# Tuning an antibody Fv against a phage tail assembly chaperone

The target, a phage tail assembly chaperone from Paracoccaceae (possibly one domain of it): MLKIIKNPTFKTSVRVFVPVDNGQTEQTFTVEFRALTRSEAASFDAVSAEGADEFLRRIVVGWEGAVDSDGDAFEYSAANLDTLIDIPFVRQALTTAYFSATSGVKAAKRGN

The starting antibody Fv: VH: QVQLQQSGPELVRPGASVKMSCKASGYTFNVLLMHWVKQRPGQALEWIGMINPYNGGATLNQKFRGKATLNVDKSSNTAYMQLSSLTSEDSAVYYCARKYFGIYYWGQGTTLTVSS VL: DIQMTQSPASLSASVGETVTITCRASENIGNVLTWYQQKQGKSPQLLVYNADLLEEGVPSRFSGSGSGTQFSLKINSLQPEDFGGYFCQHQYRNTTTFGGGTKLEVK

Structure prediction before any mutation:
């Protein structure tokens, strides 16, 4: 049975591939996303930096498991979100996790 | 399933100190910050500060420096707040709260009455 | 520091009316604003988070709106159990700021 929820929220593990000497290392944290409808998503200018930032601010509604350089909790806030989306490999990880979760890729398995 | 159980009401005299507790259950105590909040009767909430249960590091609102001291005991999953040099302005309900995905989950509150 | 200005401080209304409470931030805070209900003598209860996301179990007559610096909580068709206190909350960096609160009283 499908229950219609226009903008459901969901939590997913976000895999961040952090640059290191001779490669990358994987780190993870759990992010809560707000799913947008196609028309809502289309209202953002995904080509501009400002539009991409606005999109990420709209879809990221919480997280757990982030720490700062001192090892202290890096709590969800507007300022800390702006810090994360300014880091290229973090913004890529957020974008990838969101679209992977909302596209049905997990449910549909690549079989075509 | 997460519970924050705070210690019972306190009646104390001006100039004394009081220590109140907040026992956590239903989550891993040392991974989430513990926040403390003051509310005088009929007044807005005031953020006192927060403590990292893993390393004991605390951040206090400047207004409460010298008034409040935050501690944790990891073996009992309990956070503590001590208030010193009590005056009638310290009469309030005090809440502990932890944050989970940006949302506060509150204890039931501890009522402190400072009376001569 | 970000300041939160909540208005009105008190509001009288009748059952069945629609009311709106506002919070204004001194700086752009995006969508990161939370609304709580607090009955007298009780701890706060979550209503709306991230400006407009309704918590599970909260009646649909509650709704949040706004972004940037201006935010509203709307209660359609007030019920007797809706009278009480309401406040907004924002965390900026490592500090938390609460709105001054609104007492919603029966007329």
């Amino acid at each position: 049975m499908l229950k219609i929820i226009k903008n459901p929220t969901f939590k997913t593990s976000v895999r961040v591939f952090v640059p290191v000497d001779n490669g990358q290392t994987e780190q993870t944290f759990t992010v809560e996303f707000r799913a947008l409808t196609r028309s809502e998503a289309a209202s953002f200018d995904a080509v501009s930096a400002e539009g991409a930032d606005e999109f990420l601010r709209r879809i990221v509604v919480g997280w757990e498991g982030a720490v700062d350089s001192d090892g202290d909790a890096f709590e969800y806030s507007a300022a800390n979100l702006d810090t994360l989306i300014d880091i290229p490999f973090v913004r890529q990880a957020l974008t990838t996790a969101y679209f992977s979760a909302t596209s049905g890729v997990k449910a549909a398995k690549r079989g075509n | 399933q997460v519970q924050l159980q705070q210690s019972g009401p306190e009646l104390v005299r001006p100039g004394a100190s009081v220590k109140m507790s907040c026992k956590a259950s239903g989550y891993t105590f040392n991974v989430l910050l513990m926040h403390w909040v003051k509310q005088r009767p009929g007044q807005a909430l005031e953020w006192i500060g927060m403590i990292n249960p893993y390393n004991g590091g605390a951040t206090l609102n400047q207004k409460f420096r010298g008034k409040a001291t935050l501690n944790v005991d990891k073996s009992s999953n309990t956070a503590y707040m001590q208030l010193s040099s009590l005056t009638s302005e310290d009469s309030a309900v005090y809440y502990c709260a932890r944050k989970y995905f940006g949302i506060y989950y509150w204890g039931q509150g501890t009522t402190l009455t400072v009376s001569s | 520091d970000i300041q939160m200005t909540q208005s009105p401080a008190s509001l009288s209304a009748s059952v069945g009316e629609t009311v709106t409470i506002t919070c204004r931030a001194s700086e752009n805070i995006g969508n990161v604003l939370t609304w709580y209900q607090q009955k007298q003598g009780k701890s706060p209860q979550l209503l709306v988070y991230n400006a407009d996301l309704l918590e599970e179990g909260v009646p649909s007559r509650f709704s949040g709106s706004g972004s940037g610096t201006q935010f509203s909580l709307k209660i359609n068709s007030l019920q007797p159990e809706d009278f009480g206190g309401y406040f907004c909350q924002h965390q900026y960096r490592n500090t938390t700021t609460f709105g001054g609160g609104t007492k919603l009283e029966v007329k």

The site combined strands carrying target residues E32, R34, V61 and E64, a helix bearing R57 and R58, and a loop running through D72, E75 and Y76. The heavy chain (HC) faced mainly the acidic stretch from E64 to E75, while the light chain (LC) lay near the arginines. Residues labelled HC or LC belong to the antibody, numbered sequentially along each chain, and all others belong to the target.

Every structure and outcome here was computed, and none was measured. Each trial modified the reference, meaning the best design up to that point.

## Trial 1: HC Y100E

HC Y100, in CDR-H3, rested against target E64. Replacing it with glutamate was predicted to be neutral for binding, and the reference stayed.

The glutamate only grazed E64. Hydrogen bonds to D72 and E75 disappeared elsewhere, while others formed to N80 and the A73 backbone. The tyrosine ring probably contributed little.

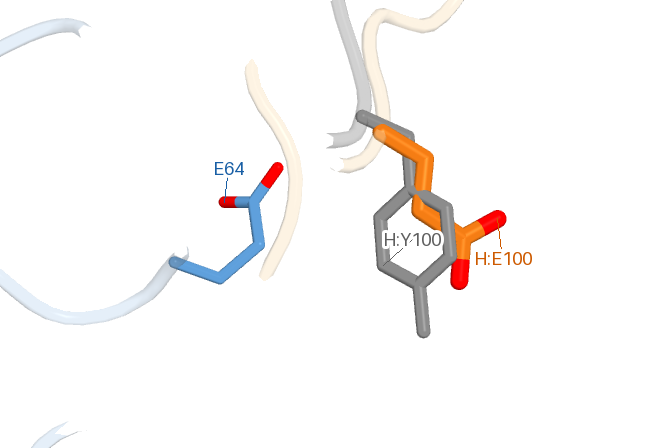
HC Y100E beside target E64, with the old side chain gray, the new one orange and target residues blue. In every panel, a dashed line is a polar contact in that particular model; the text goes by what most predictions agree on, which may be fewer bonds.

## Trial 2: HC Y100G, F101W, G102K and LC N50R

HC F101 lay against K11, T30, E32 and G62 through E64, flanked by HC Y100 on E64 and HC G102 near E64 and Y76. LC N50 touched V61 and hydrogen-bonded to Y76. With these substitutions, the binder likely ranked far below the reference.

No reliable complex emerged. Three consecutive changes may have distorted CDR-H3, but no single substitution could be blamed.

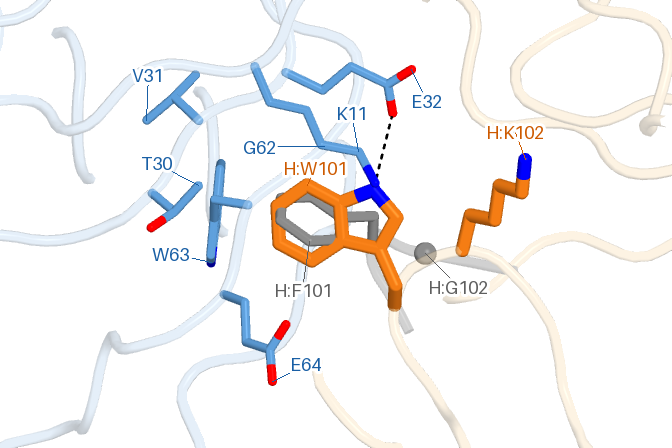
HC F101W and G102K with target K11, T30, E32 and G62 through E64.

## Trial 3: HC K99Y and LC N50S, L53Q, Y92V

HC K99 leaned on E75, LC N50 met V61 and Y76, LC L53 covered T9, R34 and V61, and LC Y92 touched A79. The variant was modelled as a much looser binder and was dropped.

Its placement was uncertain. Removing a positive charge beside E75, or a hydrophobic group beside V61, could each have contributed.

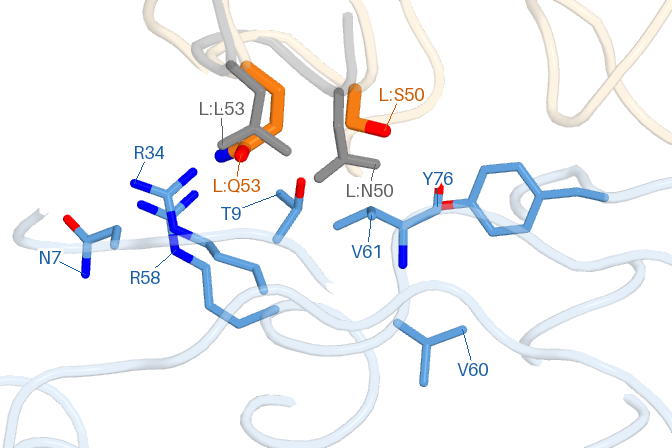
LC N50S and L53Q, laid onto the reference pose, near target T9, R34, V61 and Y76.

## Trial 4: LC N31V, D52A

LC N31 brushed R57 and R58, while LC D52, in CDR-L2, formed salt bridges with R34 and R58. The pair of substitutions was predicted to be severely detrimental to binding.

There was no dependable structure to inspect. Alanine cannot form salt bridges, which offered a plausible explanation, although the valine might also have mattered.

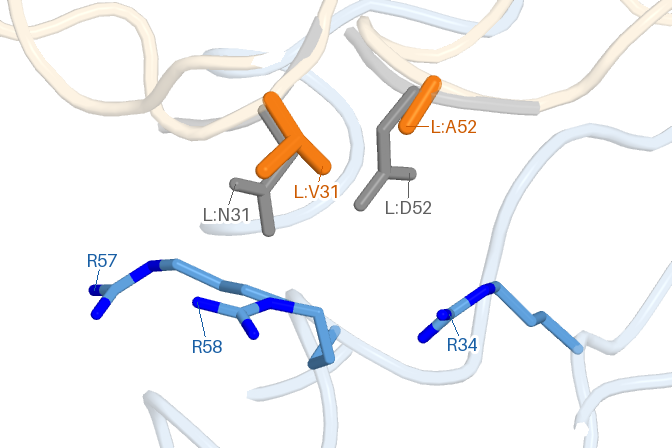
LC D52A and N31V with target R34, R57 and R58.

## Trial 5: LC D52N

Here the aspartate bridging R34 and R58 alone became asparagine. The resulting binder likely ranked far below the reference.

Again the binding geometry was unresolved. Asparagine has nearly the shape of aspartate but lacks its charge, so the negative charge between these arginines appeared essential.

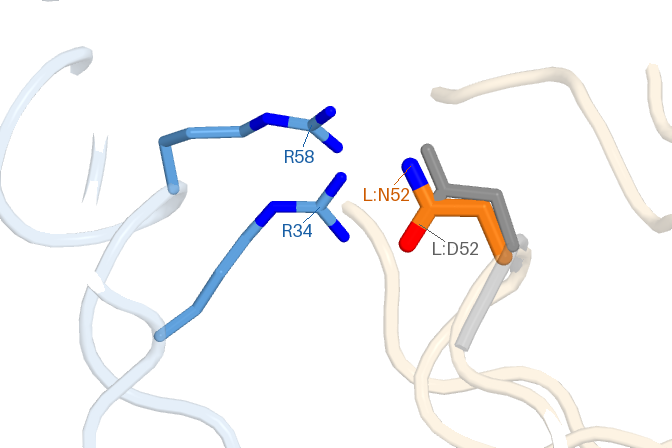
LC D52N, laid onto the reference pose, beside target R34 and R58.

## Trial 6: HC G102A

HC G102, in CDR-H3, made only glancing contact with E64 and Y76. The alanine variant was computed to bind more tightly and became the reference.

Its methyl group settled against Y76. HC K99 gained a hydrogen bond to the Y76 backbone, and LC R93 gained one to N80. Alanine probably filled a small gap, and may also have stiffened the loop.

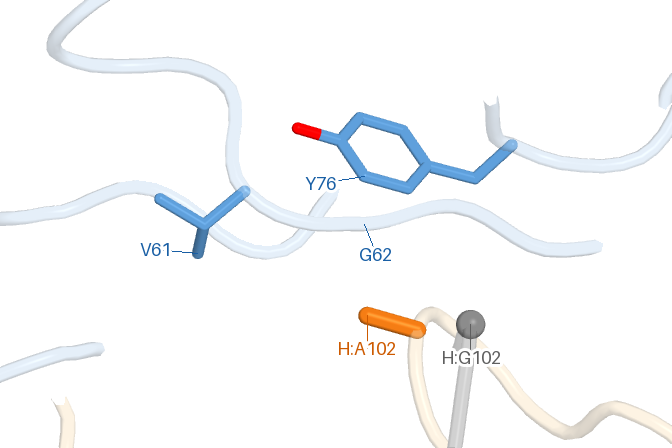
HC G102A with target V61, G62 and Y76.

## Trial 7: HC L33Y, Y54N and LC N31Y, Y92A

HC L33, in CDR-H1, touched A73 and E75, while HC Y54 had no persistent contact. LC N31 skimmed R57 and R58, and LC Y92 rested on A79. Together the substitutions were predicted to benefit binding, and all were carried forward.

HC Y33 kept the leucine's partners, HC N54 stayed free, and LC A92 just reached S77. LC Y31 now lay against both arginines, whose charged groups pair well with aromatic rings. That may have outweighed contacts lost at D72 and S77, but no substitution was tested alone.

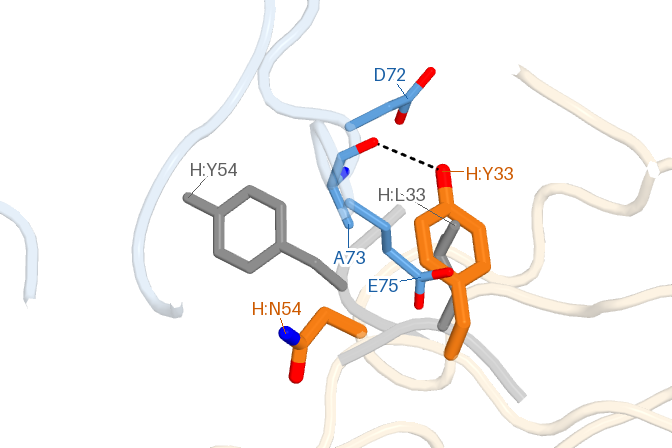
HC L33Y and Y54N with target D72, A73 and E75.

## Trial 8: HC N30T, K99Q and LC A92S, R93S

HC N30 grazed E64, and HC K99 contacted E75 and bonded to the Y76 backbone. LC A92 brushed S77, while LC R93 touched A79 and hydrogen-bonded to N80 and T83. This variant likely ranked below the reference as a binder.

HC Q99 and LC S92 preserved their contacts, but HC T30 lost touch, LC S93 made none of the arginine's hydrogen bonds, and LC N50 lost one to R34. Those losses, or the reduced positive charge, might have been responsible.

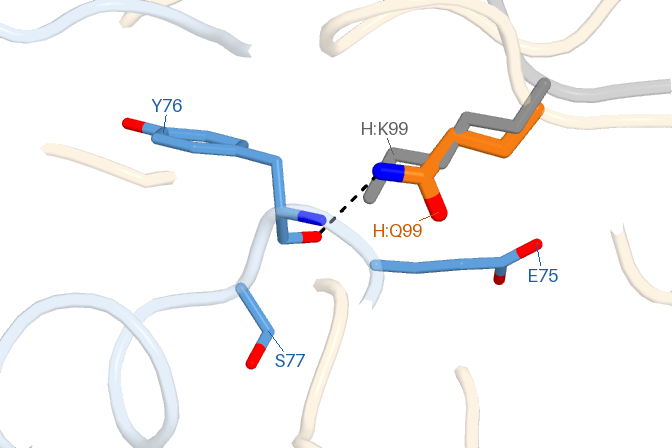
HC K99Q with target E75, Y76 and S77.

## Trial 9: HC Y33F, K99N and LC V32I, D52N

HC Y33 touched A73 and E75, HC K99 met E75 and Y76, LC V32 lay against Y76 and A78, and LC D52 paired with R34 and R58. The expected result was a far looser binder.

The complex could not be modelled with confidence. LC D52N had done the same alone, so the trial said little about its companions.

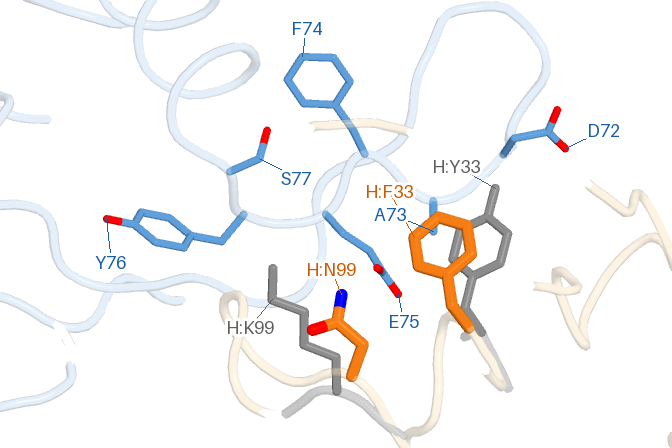
HC Y33F and K99N, laid onto the reference pose, along target D72 through S77.

## Trial 10: HC N52S and LC V32A

HC N52, in CDR-H2, by now only skirted G71, D72 and A73. LC V32, in CDR-L1, sat against Y76 and A78. Shrinking both was predicted to help binding, and this design became the reference.

HC S52 hydrogen-bonded to D72, HC N54 bonded to D72 and the D70 backbone, and HC Y33 also reached D72. LC A32 retained only faint contact, and LC N50 lost its bond to Y76. The smaller residues perhaps let the acidic loop settle against the HC, though their effects were not separated.

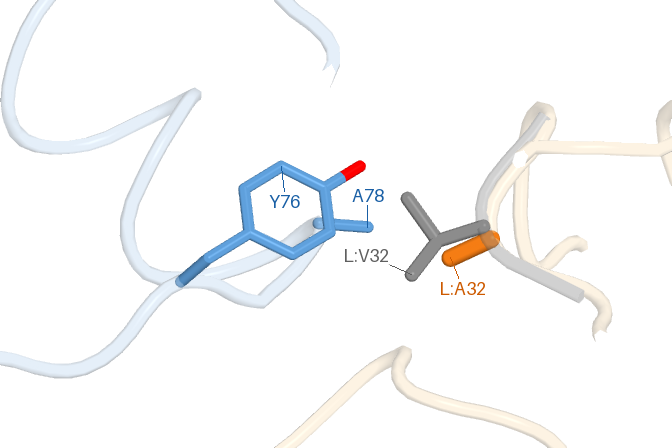
LC V32A with target Y76 and A78.

## Trial 11: HC P53A, K99Q

HC P53 had no lasting target contact, whereas HC K99 touched E75 and bonded to the Y76 backbone. With both replaced, the binder likely fell below the reference.

Alanine stayed clear of the target and glutamine kept the lysine's contacts. LC R93 regained A79, N80 and T83, but CDR-L3 lost backbone hydrogen bonds to A78 and A79. Both variants containing HC K99Q had slipped, suggesting that charge near E75 mattered, although neither isolated it.

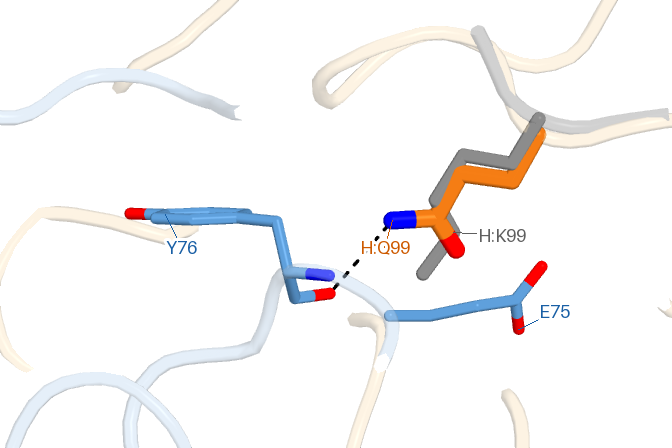
HC K99Q with target E75 and Y76.

## Trial 12: LC N50I

LC N50 hydrogen-bonded to R34 and touched V61. The isoleucine variant was modelled as binding about as tightly as the reference, which was retained.

Isoleucine gave up the R34 bonds and nestled against V61 and Y76. LC Q91 also reached Y76, while LC L53 left N7. Hydrophobic contact apparently compensated for the lost polar interactions.

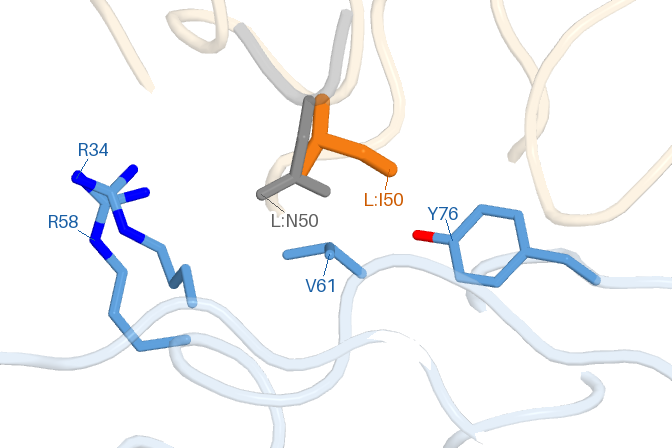
LC N50I among target R34, R58, V61 and Y76.

## Trial 13: HC F101Y and LC D52Y, L53H, A92R

HC F101 occupied its patch between K11 and E64. LC D52 bridged R34 and R58, LC L53 covered N7, T9, R34 and V61, and LC A92 shared a backbone hydrogen bond with A79. The combination was predicted to harm binding greatly.

No trustworthy arrangement was found. Losing the charge of LC D52 was probably enough, leaving the other substitutions unjudged.

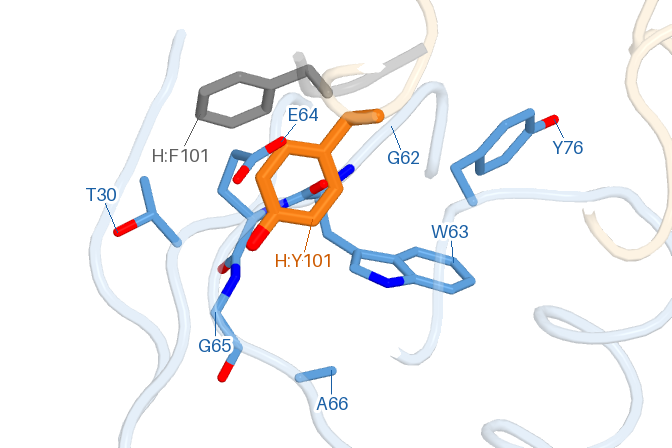
HC F101Y, laid onto the reference pose, near target T30, G62 through A66, and Y76.

## Trial 14: HC A102L

HC A102 rested on Y76. With leucine there, the binder likely ranked below the reference.

Leucine reached V61 as well as Y76, but LC Y49 no longer lay against E32. Since alanine had outperformed glycine too, the space seemed to suit a methyl group, with anything as large as leucine crowding its neighbours.

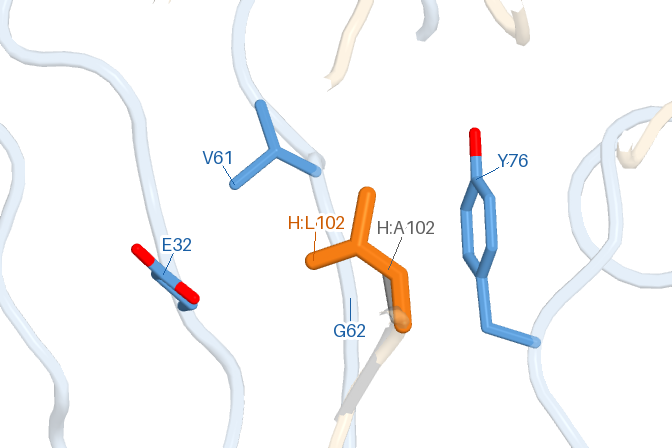
HC A102L with target E32, V61, G62 and Y76.

## Trial 15: HC Y33I and LC Q91L

HC Y33 spanned D72, A73 and E75, and LC Q91, in CDR-L3, made a backbone hydrogen bond with A78. The variant was computed to be a looser binder and was set aside.

HC I33 missed D72, and LC L91 touched Y76 but lost the A78 bond. HC N54 traded its D70 and D72 bonds for one to the G71 backbone. LC N50 regained Y76, while LC Y49 lost its close fit against E32. A weaker hold on the acidic loop was one possible cause.

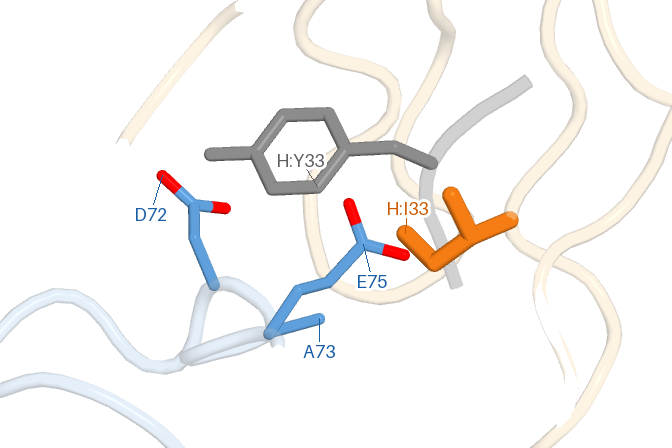
HC Y33I with target D72, A73 and E75.

## Trial 16: HC F101D, A102W and LC N50E, A92M

HC F101 covered the strand patch and bonded to E64 through its backbone, and HC A102 touched Y76. LC N50 met R34 and V61, and LC A92 bonded to A79. These substitutions were predicted to be highly detrimental to binding.

The structure was too uncertain to read. Aspartate between E32 and E64 would invite repulsion, and tryptophan might not fit where leucine had already seemed too large.

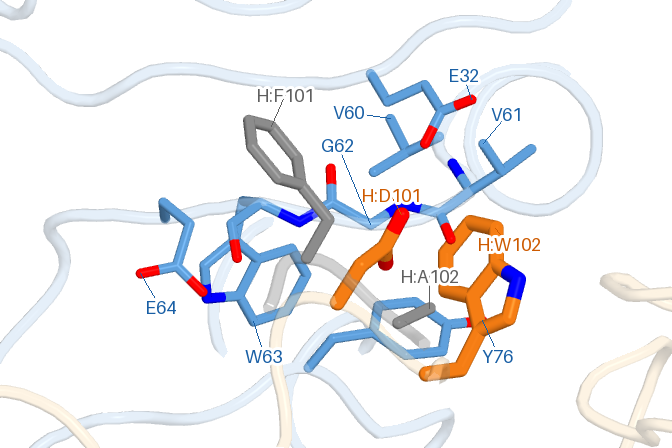
HC F101D and A102W, laid onto the reference pose, near target E32, V60 through E64, and Y76.

## Trial 17: HC V31I, F101W

HC V31 shared a backbone hydrogen bond with A73. HC F101 lay against K11, T30 through E32 and G62 through E64, also bonding to E64. With both enlarged, the binder likely ranked alongside the reference, which stayed.

Isoleucine kept the backbone bond, and tryptophan covered the same patch without the bond to E64. The patch apparently accepted a larger ring, so HC F101W alone probably did not explain trial 2.

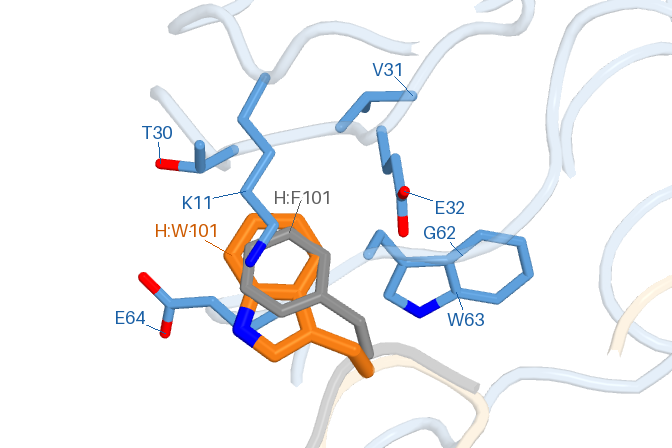
HC F101W with target K11, T30 through E32, and G62 through E64.

## The final design

The best design came from trial 10: VH: QVQLQQSGPELVRPGASVKMSCKASGYTFNVLYMHWVKQRPGQALEWIGMISPNNGGATLNQKFRGKATLNVDKSSNTAYMQLSSLTSEDSAVYYCARKYFAIYYWGQGTTLTVSS VL: DIQMTQSPASLSASVGETVTITCRASENIGYALTWYQQKQGKSPQLLVYNADLLEEGVPSRFSGSGSGTQFSLKINSLQPEDFGGYFCQHQARNTTTFGGGTKLEVK

It carried HC L33Y, N52S, Y54N and G102A, plus LC N31Y, V32A and Y92A. It was predicted to bind far better than the starting Fv, with a confidently modelled interface.

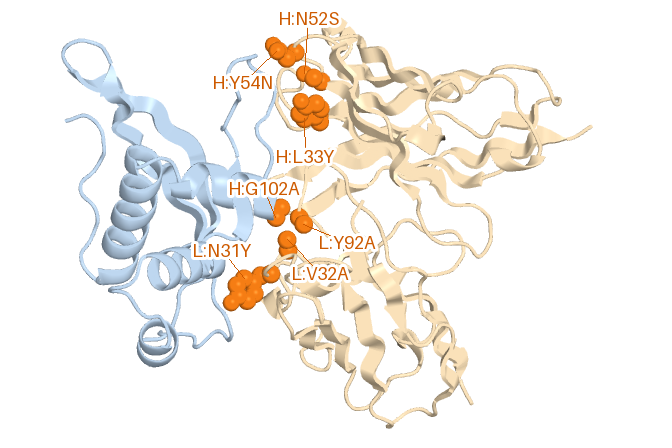
The final complex, with the target pale blue, the binder pale orange and side chains that differ from the start as orange spheres.

## What this target wants from a binder

The predictions most clearly favored a negative charge at LC 52, where aspartate paired with target R34 and R58. In CDR-H3, they favored an aromatic ring at HC 101 over the strands and alanine at HC 102 against Y76.

With less certainty, because the changes came in groups, they favored lysine at HC 99 near E75, tyrosine at HC 33 along the acidic loop, and tyrosine at LC 31 against R57 and R58. The best model held D72 with small hydrogen-bond donors at HC 52, 54 and 55, placed leucine at LC 53 over V61, and had alanine at LC 32 and 92. HC 100 tolerated glutamate, and LC 50 accepted isoleucine.

The predictions argued against neutralizing LC D52 or putting bulk at HC 102, and more tentatively against removing the charge at HC 99 or the ring at HC 101.